Biochemist: Which surface of the target does this binder cover?

Structural biologist: Mostly a stretch of beta strands, along with a neighbouring helix and loop, on a DUF3168 domain-containing protein from Alphaproteobacteria. The surface mixes hydrophobic patches with polar and charged side chains. Every structure and outcome here is computed rather than measured, with each substitution judged by how a prediction model scores the interface.

Biochemist: The target sequence is: MSGASLQSALRAGLFACLAQDGTLTGLLGGTHLYDTPPRGQDAPHLVLQTAETRPLLADPQDGFIHDLMLSVFTRGASRDLAVHVAHRAAETLMHGPVTVAGHRLVNLTITSVSSRRLRDARGYQAAFNLRAVTEPSG

The starting minibinder, 94 residues long, is: DELRRMFEALRRNPALARRFIAMARRIGERILRESSDYEERLKARQILTGAKAFQQAFERGKLGSTAYVVLRDVTKDPEVRRRLAAEVRRAAAS

The predicted pose of the binder on its target:
Amino acid sequence: MSGASLQSALRAGLFACLAQDGTLTGLLGGTHLYDTPPRGQDAPHLVLQTAETRPLLADPQDGFIHDLMLSVFTRGASRDLAVHVAHRAAETLMHGPVTVAGHRLVNLTITSVSSRRLRDARGYQAAFNLRAVTEPSG
Amino acid sequence: DELRRMFEALRRNPALARRFIAMARRIGERILRESSDYEERLKARQILTGAKAFQQAFERGKLGSTAYVVLRDVTKDPEVRRRLAAEVRRAAAS
């Protein structure tokens, strides 16, 4: 399986896990989970903003490390909503299960959480960084 | 380096590996029991998920490269790192 295929499988597993959490999707006002968000999305939404996948020791039989950043964007006055949604998403992912087709998710950790006001003052971004370790299931 | 040496000690000594898993789990569980702080609870969950991942690799009989990365991530917590180092030193001195 190629690295691009693995990243796609990881994204699908992360989004499936997030989508099954009714509290999270309720906070988002729907299943607003995107790789590429629709233009002009004003509803609260979650975006996979960056993903980097590297093999361990250049041998894919050893596994892969993935560094990802997910962001929650909200519109309106409340930083607390964006942070709350991000915290919920992070807890949901750590509880799991996150299934990665053709691979075993060995570990998933949240390495940091941050927030900021968007430059045009129209909303907030709360971001969290993930580290995932995967290995082939066979 | 020191982490690699500790990992190899865990690979060679199953009783030590079991003690590490149990110790990491106890630390994480204590924090979740005692803290309401989100960031502190987040670190505890990272320790617990890492201990579980390490245990699964240990039970498969395969402490390879992914298990090493799990160990590195769990031992970013200073208490876990310190206590693992102490256990490894004790095992080496026997």
């Amino acid at each position: 399986m190629s690295g691009a295929s693995l990243q796609s499988a990881l994204r699908a597993g992360l989004f499936a896990c997030l989508a099954q959490d009714g509290t999270l999707t309720g906070l988002l006002g729907g299943t607003h989970l995107y790789d590429t968000p629709p233009r002009g999305q004003d509803a609260p939404h979650l975006v996979l903003q960056t993903a980097e996948t590297r093999p361990l020791l250049a041998d894919p039989q050893d596994g892969f490390i993935h560094d990802l950043m997910l962001s929650v964007f909200t519109r309106g006055a409340s930083r607390d909503l964006a942070v709350h949604v991000a915290h919920r998403a992070a807890e949901t992912l750590m509880h799991g299960p996150v299934t990665v087709a053709g691979h075993r998710l060995v570990n998933l950790t949240i390495t940091s959480v941050s927030s900021r006001r968007l430059r045009d003052a129209r909303g907030y971004q709360a971001a969290f960084n993930l580290r995932a370790v995967t290995e082939p299931s066979g | 380096d020191e982490l690699r040496r500790m990992f190899e000690a865990l690979r060679r000594n199953p009783a030590l590996a079991r003690r590490f898993i149990a110790m990491a789990r106890r630390i994480g569980e204590r924090i979740l029991r005692e803290s309401s702080d989100y960031e502190e609870r987040l670190k505890a969950r990272q320790i617990l998920t890492g201990a579980k991942a390490f245990q699964q690799a240990f039970e498969r009989g395969k402490l390879g490269s992914t298990a090493y990365v799990v160990l590195r991530d769990v031992t970013k917590d200073p208490e876990v790192r310190r206590r693992l180092a102490a256990e490894v030193r004790r095992a080496a001195a026997s």

How do they meet?

Structural biologist: The binder's third helix runs from target H87 and M94, across I110 and N107, to R104. Its fourth helix lies against target L56, I65, R131, V133 and E135. Each round is compared with the working design, meaning the best so far.

Biochemist: Round one makes Q46→N in the binder's third helix. What happens?

Structural biologist: It gives a predicted gain and enters the working design. Both amides rest against target T109 and hydrogen-bond to the backbone of I110, so the contacts alone don't explain it. Asparagine is one methylene shorter and may make that bond with less flexibility to give up.

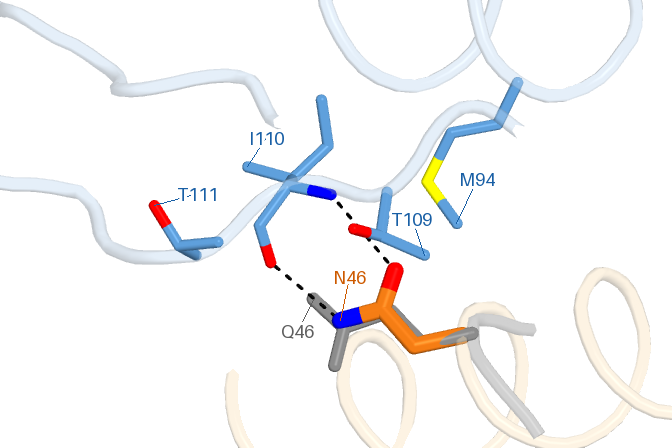
Q46→N beside target T109 and I110, with the old side chain gray, the new one orange and target residues blue. Each close-up shows one of several predicted models, with close polar atoms joined by dashes; the text goes by what most predictions agree on, which may be fewer bonds.

Biochemist: What about G50→Q, a turn further along?

Structural biologist: That ranks lower, so glycine stays. G50 only grazes target N107, whereas glutamine reaches T109. An added contact need not help: a side chain here may keep the helix from settling close to the strand.

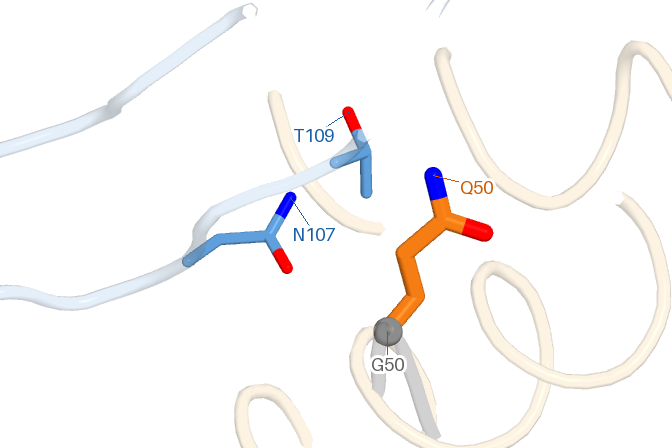
G50→Q with target N107 and T109.

Biochemist: And A57→S, in the same helix?

Structural biologist: The ranking is essentially unchanged, and alanine is retained. Neither side chain touches the target consistently, so the new hydroxyl has no evident partner there.

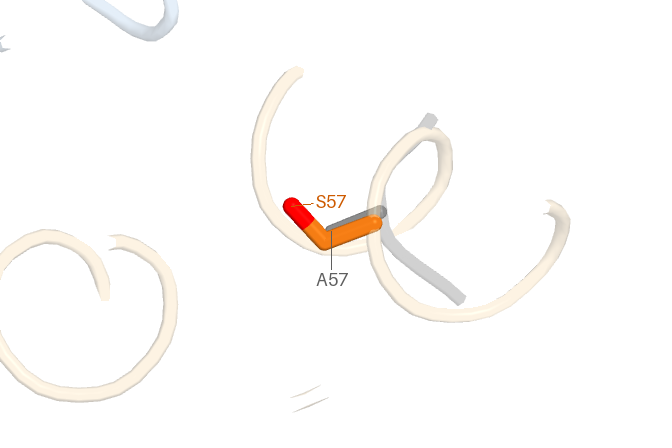
A57→S, with no target residue near enough to draw.

Biochemist: Round four combines Y38→Q, N46→V, G50→K and D73→Y. How does it fare?

Structural biologist: It is a large predicted loss and is set aside. The model cannot place this binder reliably, so I can only describe what is removed: the aromatic ring against target H87, the amide bonding to I110 and the carboxylate paired with R131. Lysine also adds bulk at binder position 50. No single substitution can be blamed.

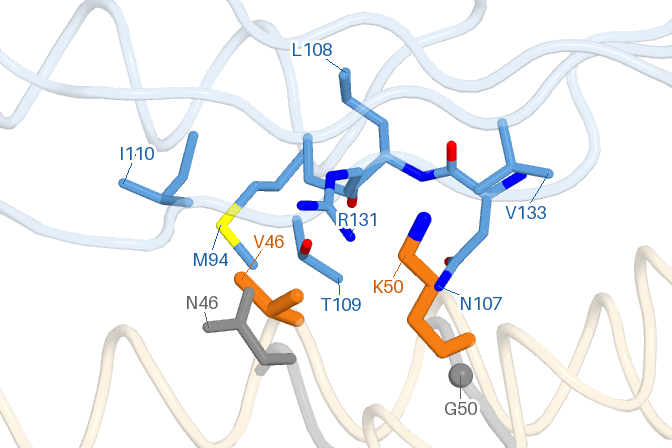
N46→V and G50→K near target N107, T109 and I110, with the variant laid onto the earlier design's pose.

Biochemist: What comes of R45→K, T49→Q, A57→S and F58→L together?

Structural biologist: Predicted affinity rises, and all four are carried forward. Binder T49 scarcely reaches the target, but the longer glutamine hydrogen-bonds to the backbones of target M94 and L108. K45 keeps the arginine's contact with target M94, though it lacks the salt bridge to E91 in this model. S57 brushes target V106, and position 58 stays out of contact. The glutamine is a plausible contributor, but it isn't tested alone.

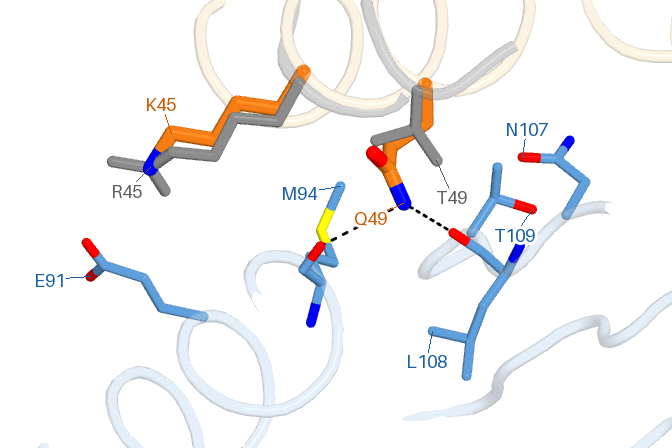
T49→Q and R45→K among target E91, M94 and L108.

Biochemist: Round six tries N46→V, Q49→A and A53→Q. Where does that land?

Structural biologist: Far lower, with no dependable binding arrangement, so the working design stands. Valine and alanine cannot make the side-chain hydrogen bonds that N46 and Q49 offer the target backbone. Glutamine may also crowd the spot where the small A53 meets target V106 and N107.

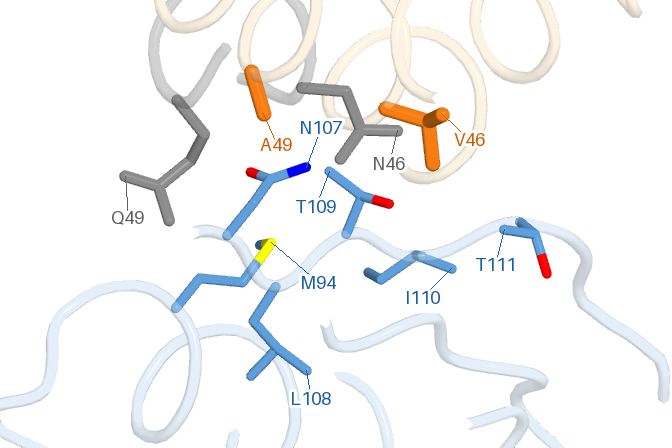
N46→V and Q49→A with target M94, L108 and I110.

Biochemist: How about Q56→D in the third helix?

Structural biologist: It comes out about level and isn't adopted. Neither residue has a persistent target contact. Binder T66 loses its packing against target E135, apparently at little cost.

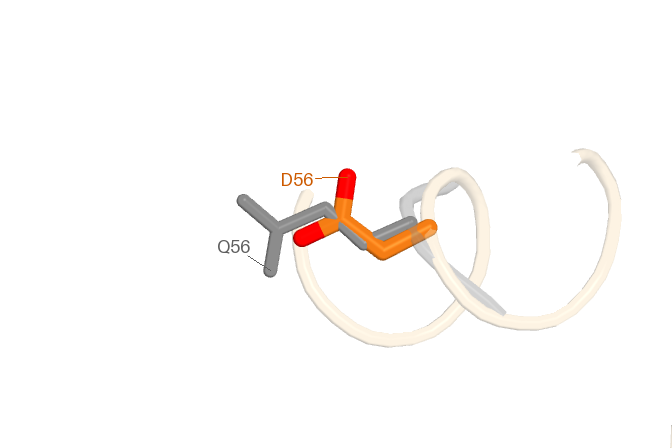
Q56→D, with no target residue within drawing range.

Biochemist: And S65→D in the fourth helix?

Structural biologist: That is inferior by the score, so serine remains. Serine lies against target L56, while aspartate contacts L57 and sits near target D62. Repulsion between the carboxylates is a likely cause. Binder K76 also comes close to target R131, another pairing of like charges.

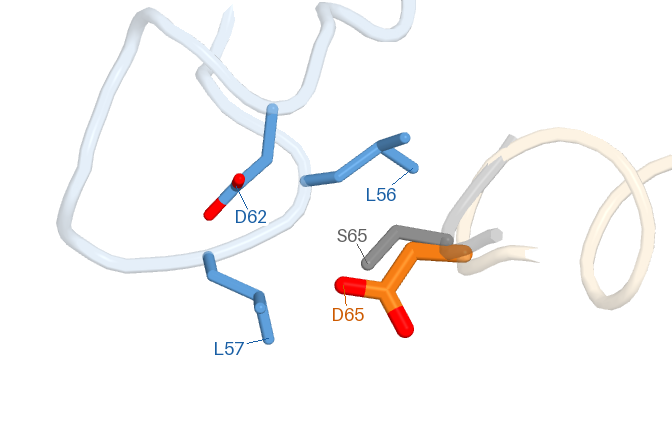
S65→D beside target L56, L57 and D62.

Biochemist: Round nine reverses a charge with E29→R. What follows?

Structural biologist: No appreciable change, and it isn't kept. This position is in the binder's second helix, where neither charge steadily engages the target.

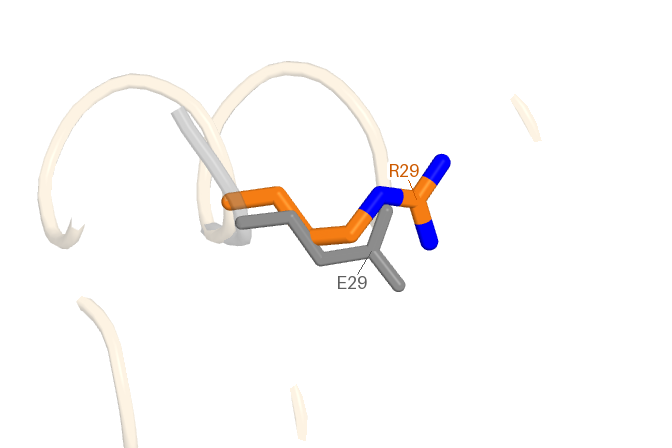
E29→R, with no target residue close enough to show.

Biochemist: What about E29→R with A44→G and R60→L?

Structural biologist: That set is superior by the score and becomes the working design. Binder R60 forms a salt bridge with target E135 but also presses against the positive R104. Leucine gives up the bridge and keeps the R104 contact without the repulsion, which may be a favorable trade. Positions 29 and 44 make no lasting contact, though their contribution can't be excluded.

Elsewhere, binder Y38 and E39 now reach target V113, Q49 exchanges its bond to target L108 for packing against T109, and S65 leaves target L56.

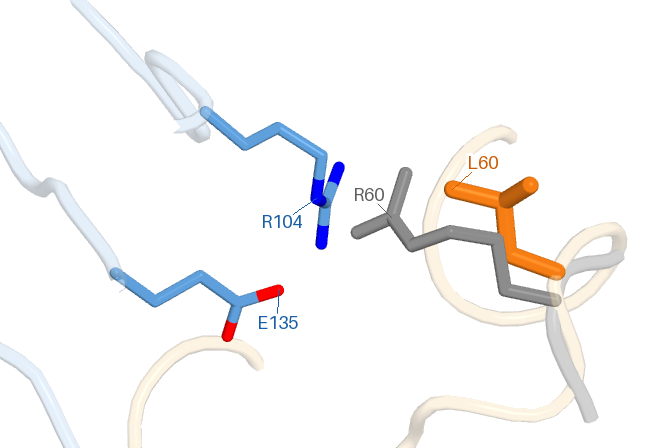
R60→L with target R104 and E135.

Biochemist: Round eleven brings G50→L, K62→H, T66→R and D73→E. What is the result?

Structural biologist: Predicted affinity falls sharply, and the set is dropped. The variant's placement is uncertain. In the working design, T66 nestles among target L56, V106 and V133 and hydrogen-bonds to E135, a niche probably too tight for arginine. The salt bridges from the binder's loop residue K62 to target E135 and from D73 to target R131 are also at risk, and position 50 again gains bulk.

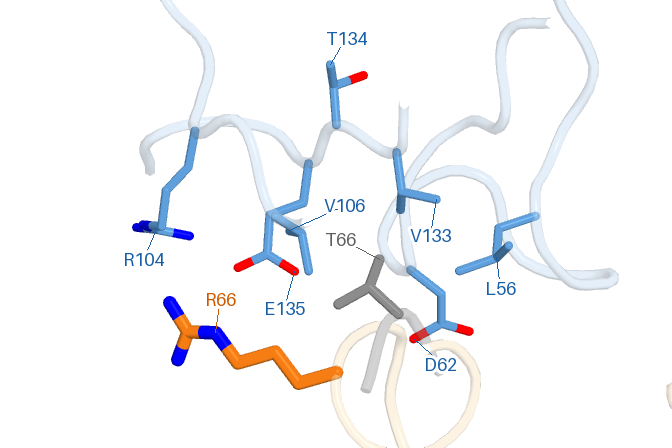
T66→R among target L56, V106, V133 and E135.

Biochemist: And K45→V, N46→V, T66→N and V69→L?

Structural biologist: A large predicted loss, so none is kept. With no trustworthy new structure, the old contacts are the only guide. K45 pairs with target E91 in the working design, and N46 bonds to the backbone of target I110; valine can do neither. Asparagine lacks the methyl group that T66 offers its hydrophobic neighbours, and leucine reshapes the contact with target L56 and I65.

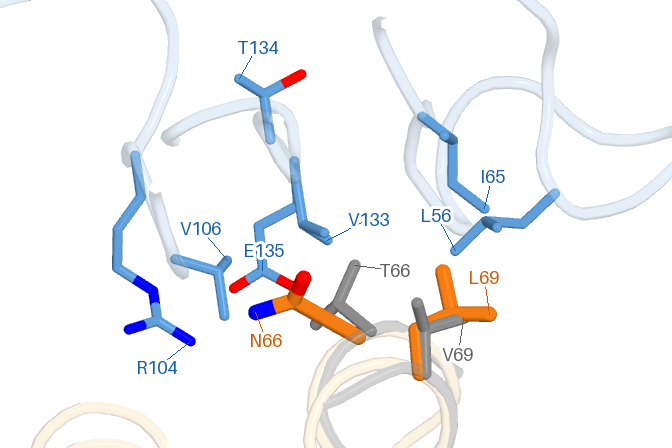
T66→N and V69→L near target L56, I65 and V133, with the variant superposed on the earlier design's pose.

Biochemist: What does V69→Y do by itself?

Structural biologist: It roughly ties, and valine stays. Tyrosine keeps the contacts with target L56 and I65, extends to V133 and hydrogen-bonds to R131. Binder Q49 and S65 gain hydrogen bonds too, and R72 is no longer near target R131. However, binder D73 loses its salt bridge to that arginine, so the changes may cancel.

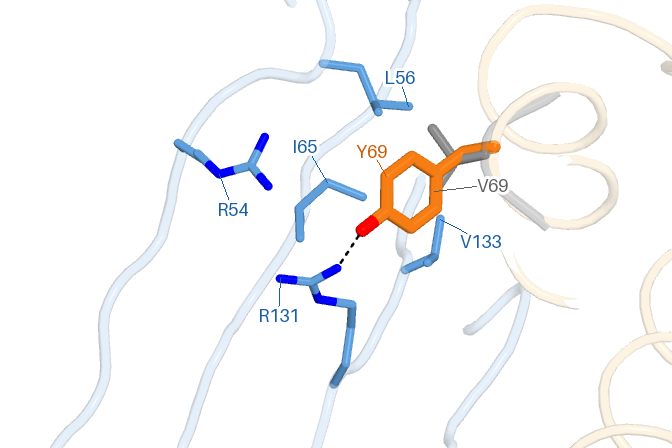
V69→Y with target L56, I65, R131 and V133.

Biochemist: Round fourteen has Q49→W, A53→L, K62→D and R72→Y. How does it compare?

Structural biologist: It is far inferior by the score and is discarded. No convincing complex emerges. Q49 and A53 both meet target N107 in the working design, and larger hydrophobic groups may not fit there. Aspartate at binder position 62 would turn an attraction to target E135 into repulsion. Any benefit from removing R72's charge near target R131 is hidden.

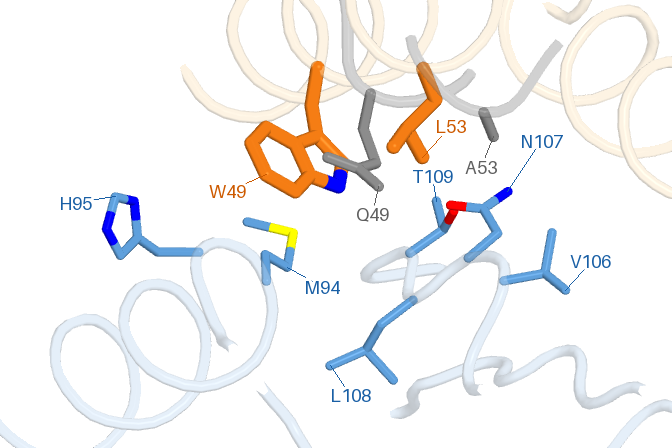
Q49→W and A53→L beside target M94, V106, N107 and T109.

Biochemist: What about Y38→P, A53→N, K62→R and S65→D?

Structural biologist: They rank much lower and aren't retained, even though N53 hydrogen-bonds to target N107 and the V106 backbone, and R62 preserves the bridge to target E135. Proline still touches target H87 but loses tyrosine's contact with V113, and binder D65 again approaches the like-charged target D62. Those costs may outweigh the new bonds, although the effects can't be separated.

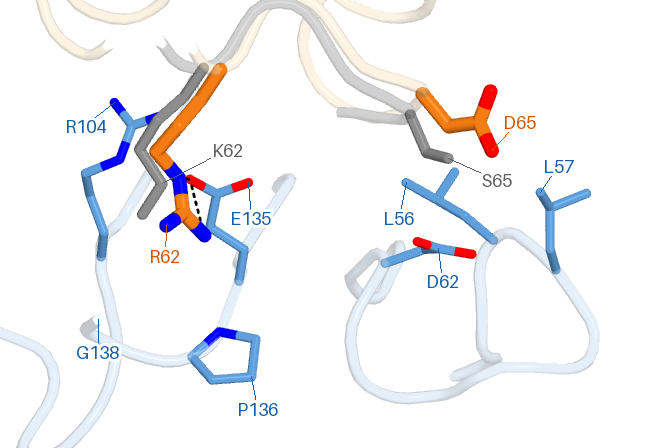
K62→R and S65→D with target L57, D62, R104 and E135.

Biochemist: How do Y38→R, A53→L and L60→V perform?

Structural biologist: Predicted affinity falls steeply, leaving the working design as it is. The model finds no secure placement, so explanations are tentative. Arginine replaces the ring lying against target H87 and V113, leucine may crowd target N107, and valine shortens the side chain reaching target R104.

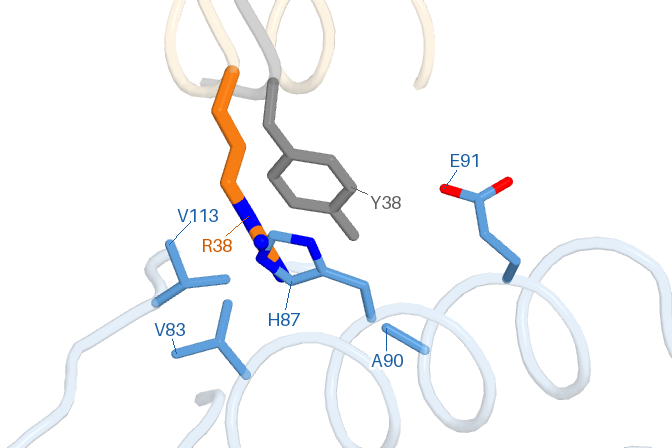
Y38→R near target H87, E91 and V113, with the variant overlaid on the earlier design's pose.

Biochemist: And D73→Q alone, in the fourth helix?

Structural biologist: A predicted loss, so aspartate is kept. The neutral glutamine hydrogen-bonds to target N107 instead of forming a salt bridge with R131. Binder E39 and Q49 also lose their packing against target V113 and T109, respectively. The charge pair seems more valuable than its replacement.

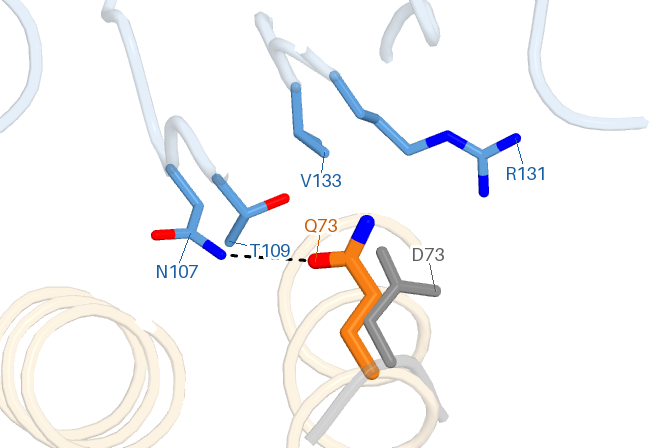
D73→Q with target N107 and R131.

Biochemist: Round eighteen makes N46→M, Q49→T, T66→I and V69→L. What happens?

Structural biologist: It ranks far lower and is not adopted. The binder is modelled in a different position: M46 and T49 leave target T109 for the area around H84, while binder I66 and L69 leave target L56 for the area around L27. Losing the hydrogen bonds to target I110, N107 and E135 may remove what holds the helices in register.

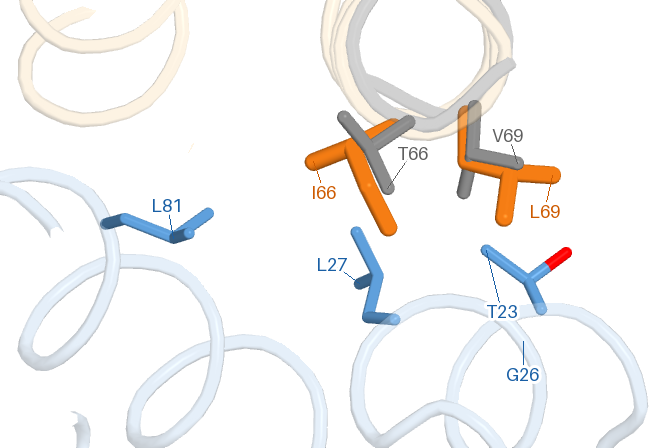
T66→I and V69→L near target T23, G26, L27 and L81, with the old binder laid onto the new pose.

Biochemist: Which design is best overall?

Structural biologist: The one from round ten, which ranks far higher than the start. It carries E29→R, A44→G, R45→K, Q46→N, T49→Q, A57→S, F58→L and R60→L.

Its sequence is: DELRRMFEALRRNPALARRFIAMARRIGRRILRESSDYEERLKGKNILQGAKAFQQSLELGKLGSTAYVVLRDVTKDPEVRRRLAAEVRRAAAS

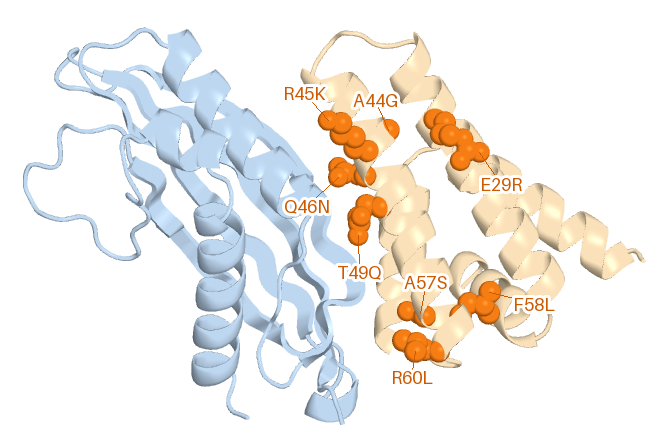
The whole final complex, with the target pale blue, the binder pale orange and side chains that differ from the start as orange spheres.

Biochemist: So what does this target want from a binder?

Structural biologist: The predictions favor a third helix that lies close to the strands and offers them amides. N46 bonds to the backbone of target I110 and is the only substitution to give a predicted gain alone, while Q49 bonds to target N107. Small residues appear to suit positions 50 and 53, though the evidence for 53 comes only from combined substitutions. Around them, binder Y38 covers target H87 and V113, L42 covers M94 and I110, and K45 pairs with E91. Target R104 is met by the uncharged S57 and L60.

In the loop and fourth helix, the favored design has K62 and the compact T66 engaging target E135, a hydrophobic side chain at 69 against target L56 and I65, and aspartate at 73 opposite target R131. Position 69 accepts tyrosine about as well as valine.

The predictions argue against bulk at binder position 50, a negative charge at 65, neutralizing 73, or replacing several hydrogen-bonding residues at once. Extra contacts alone do not reliably raise predicted affinity.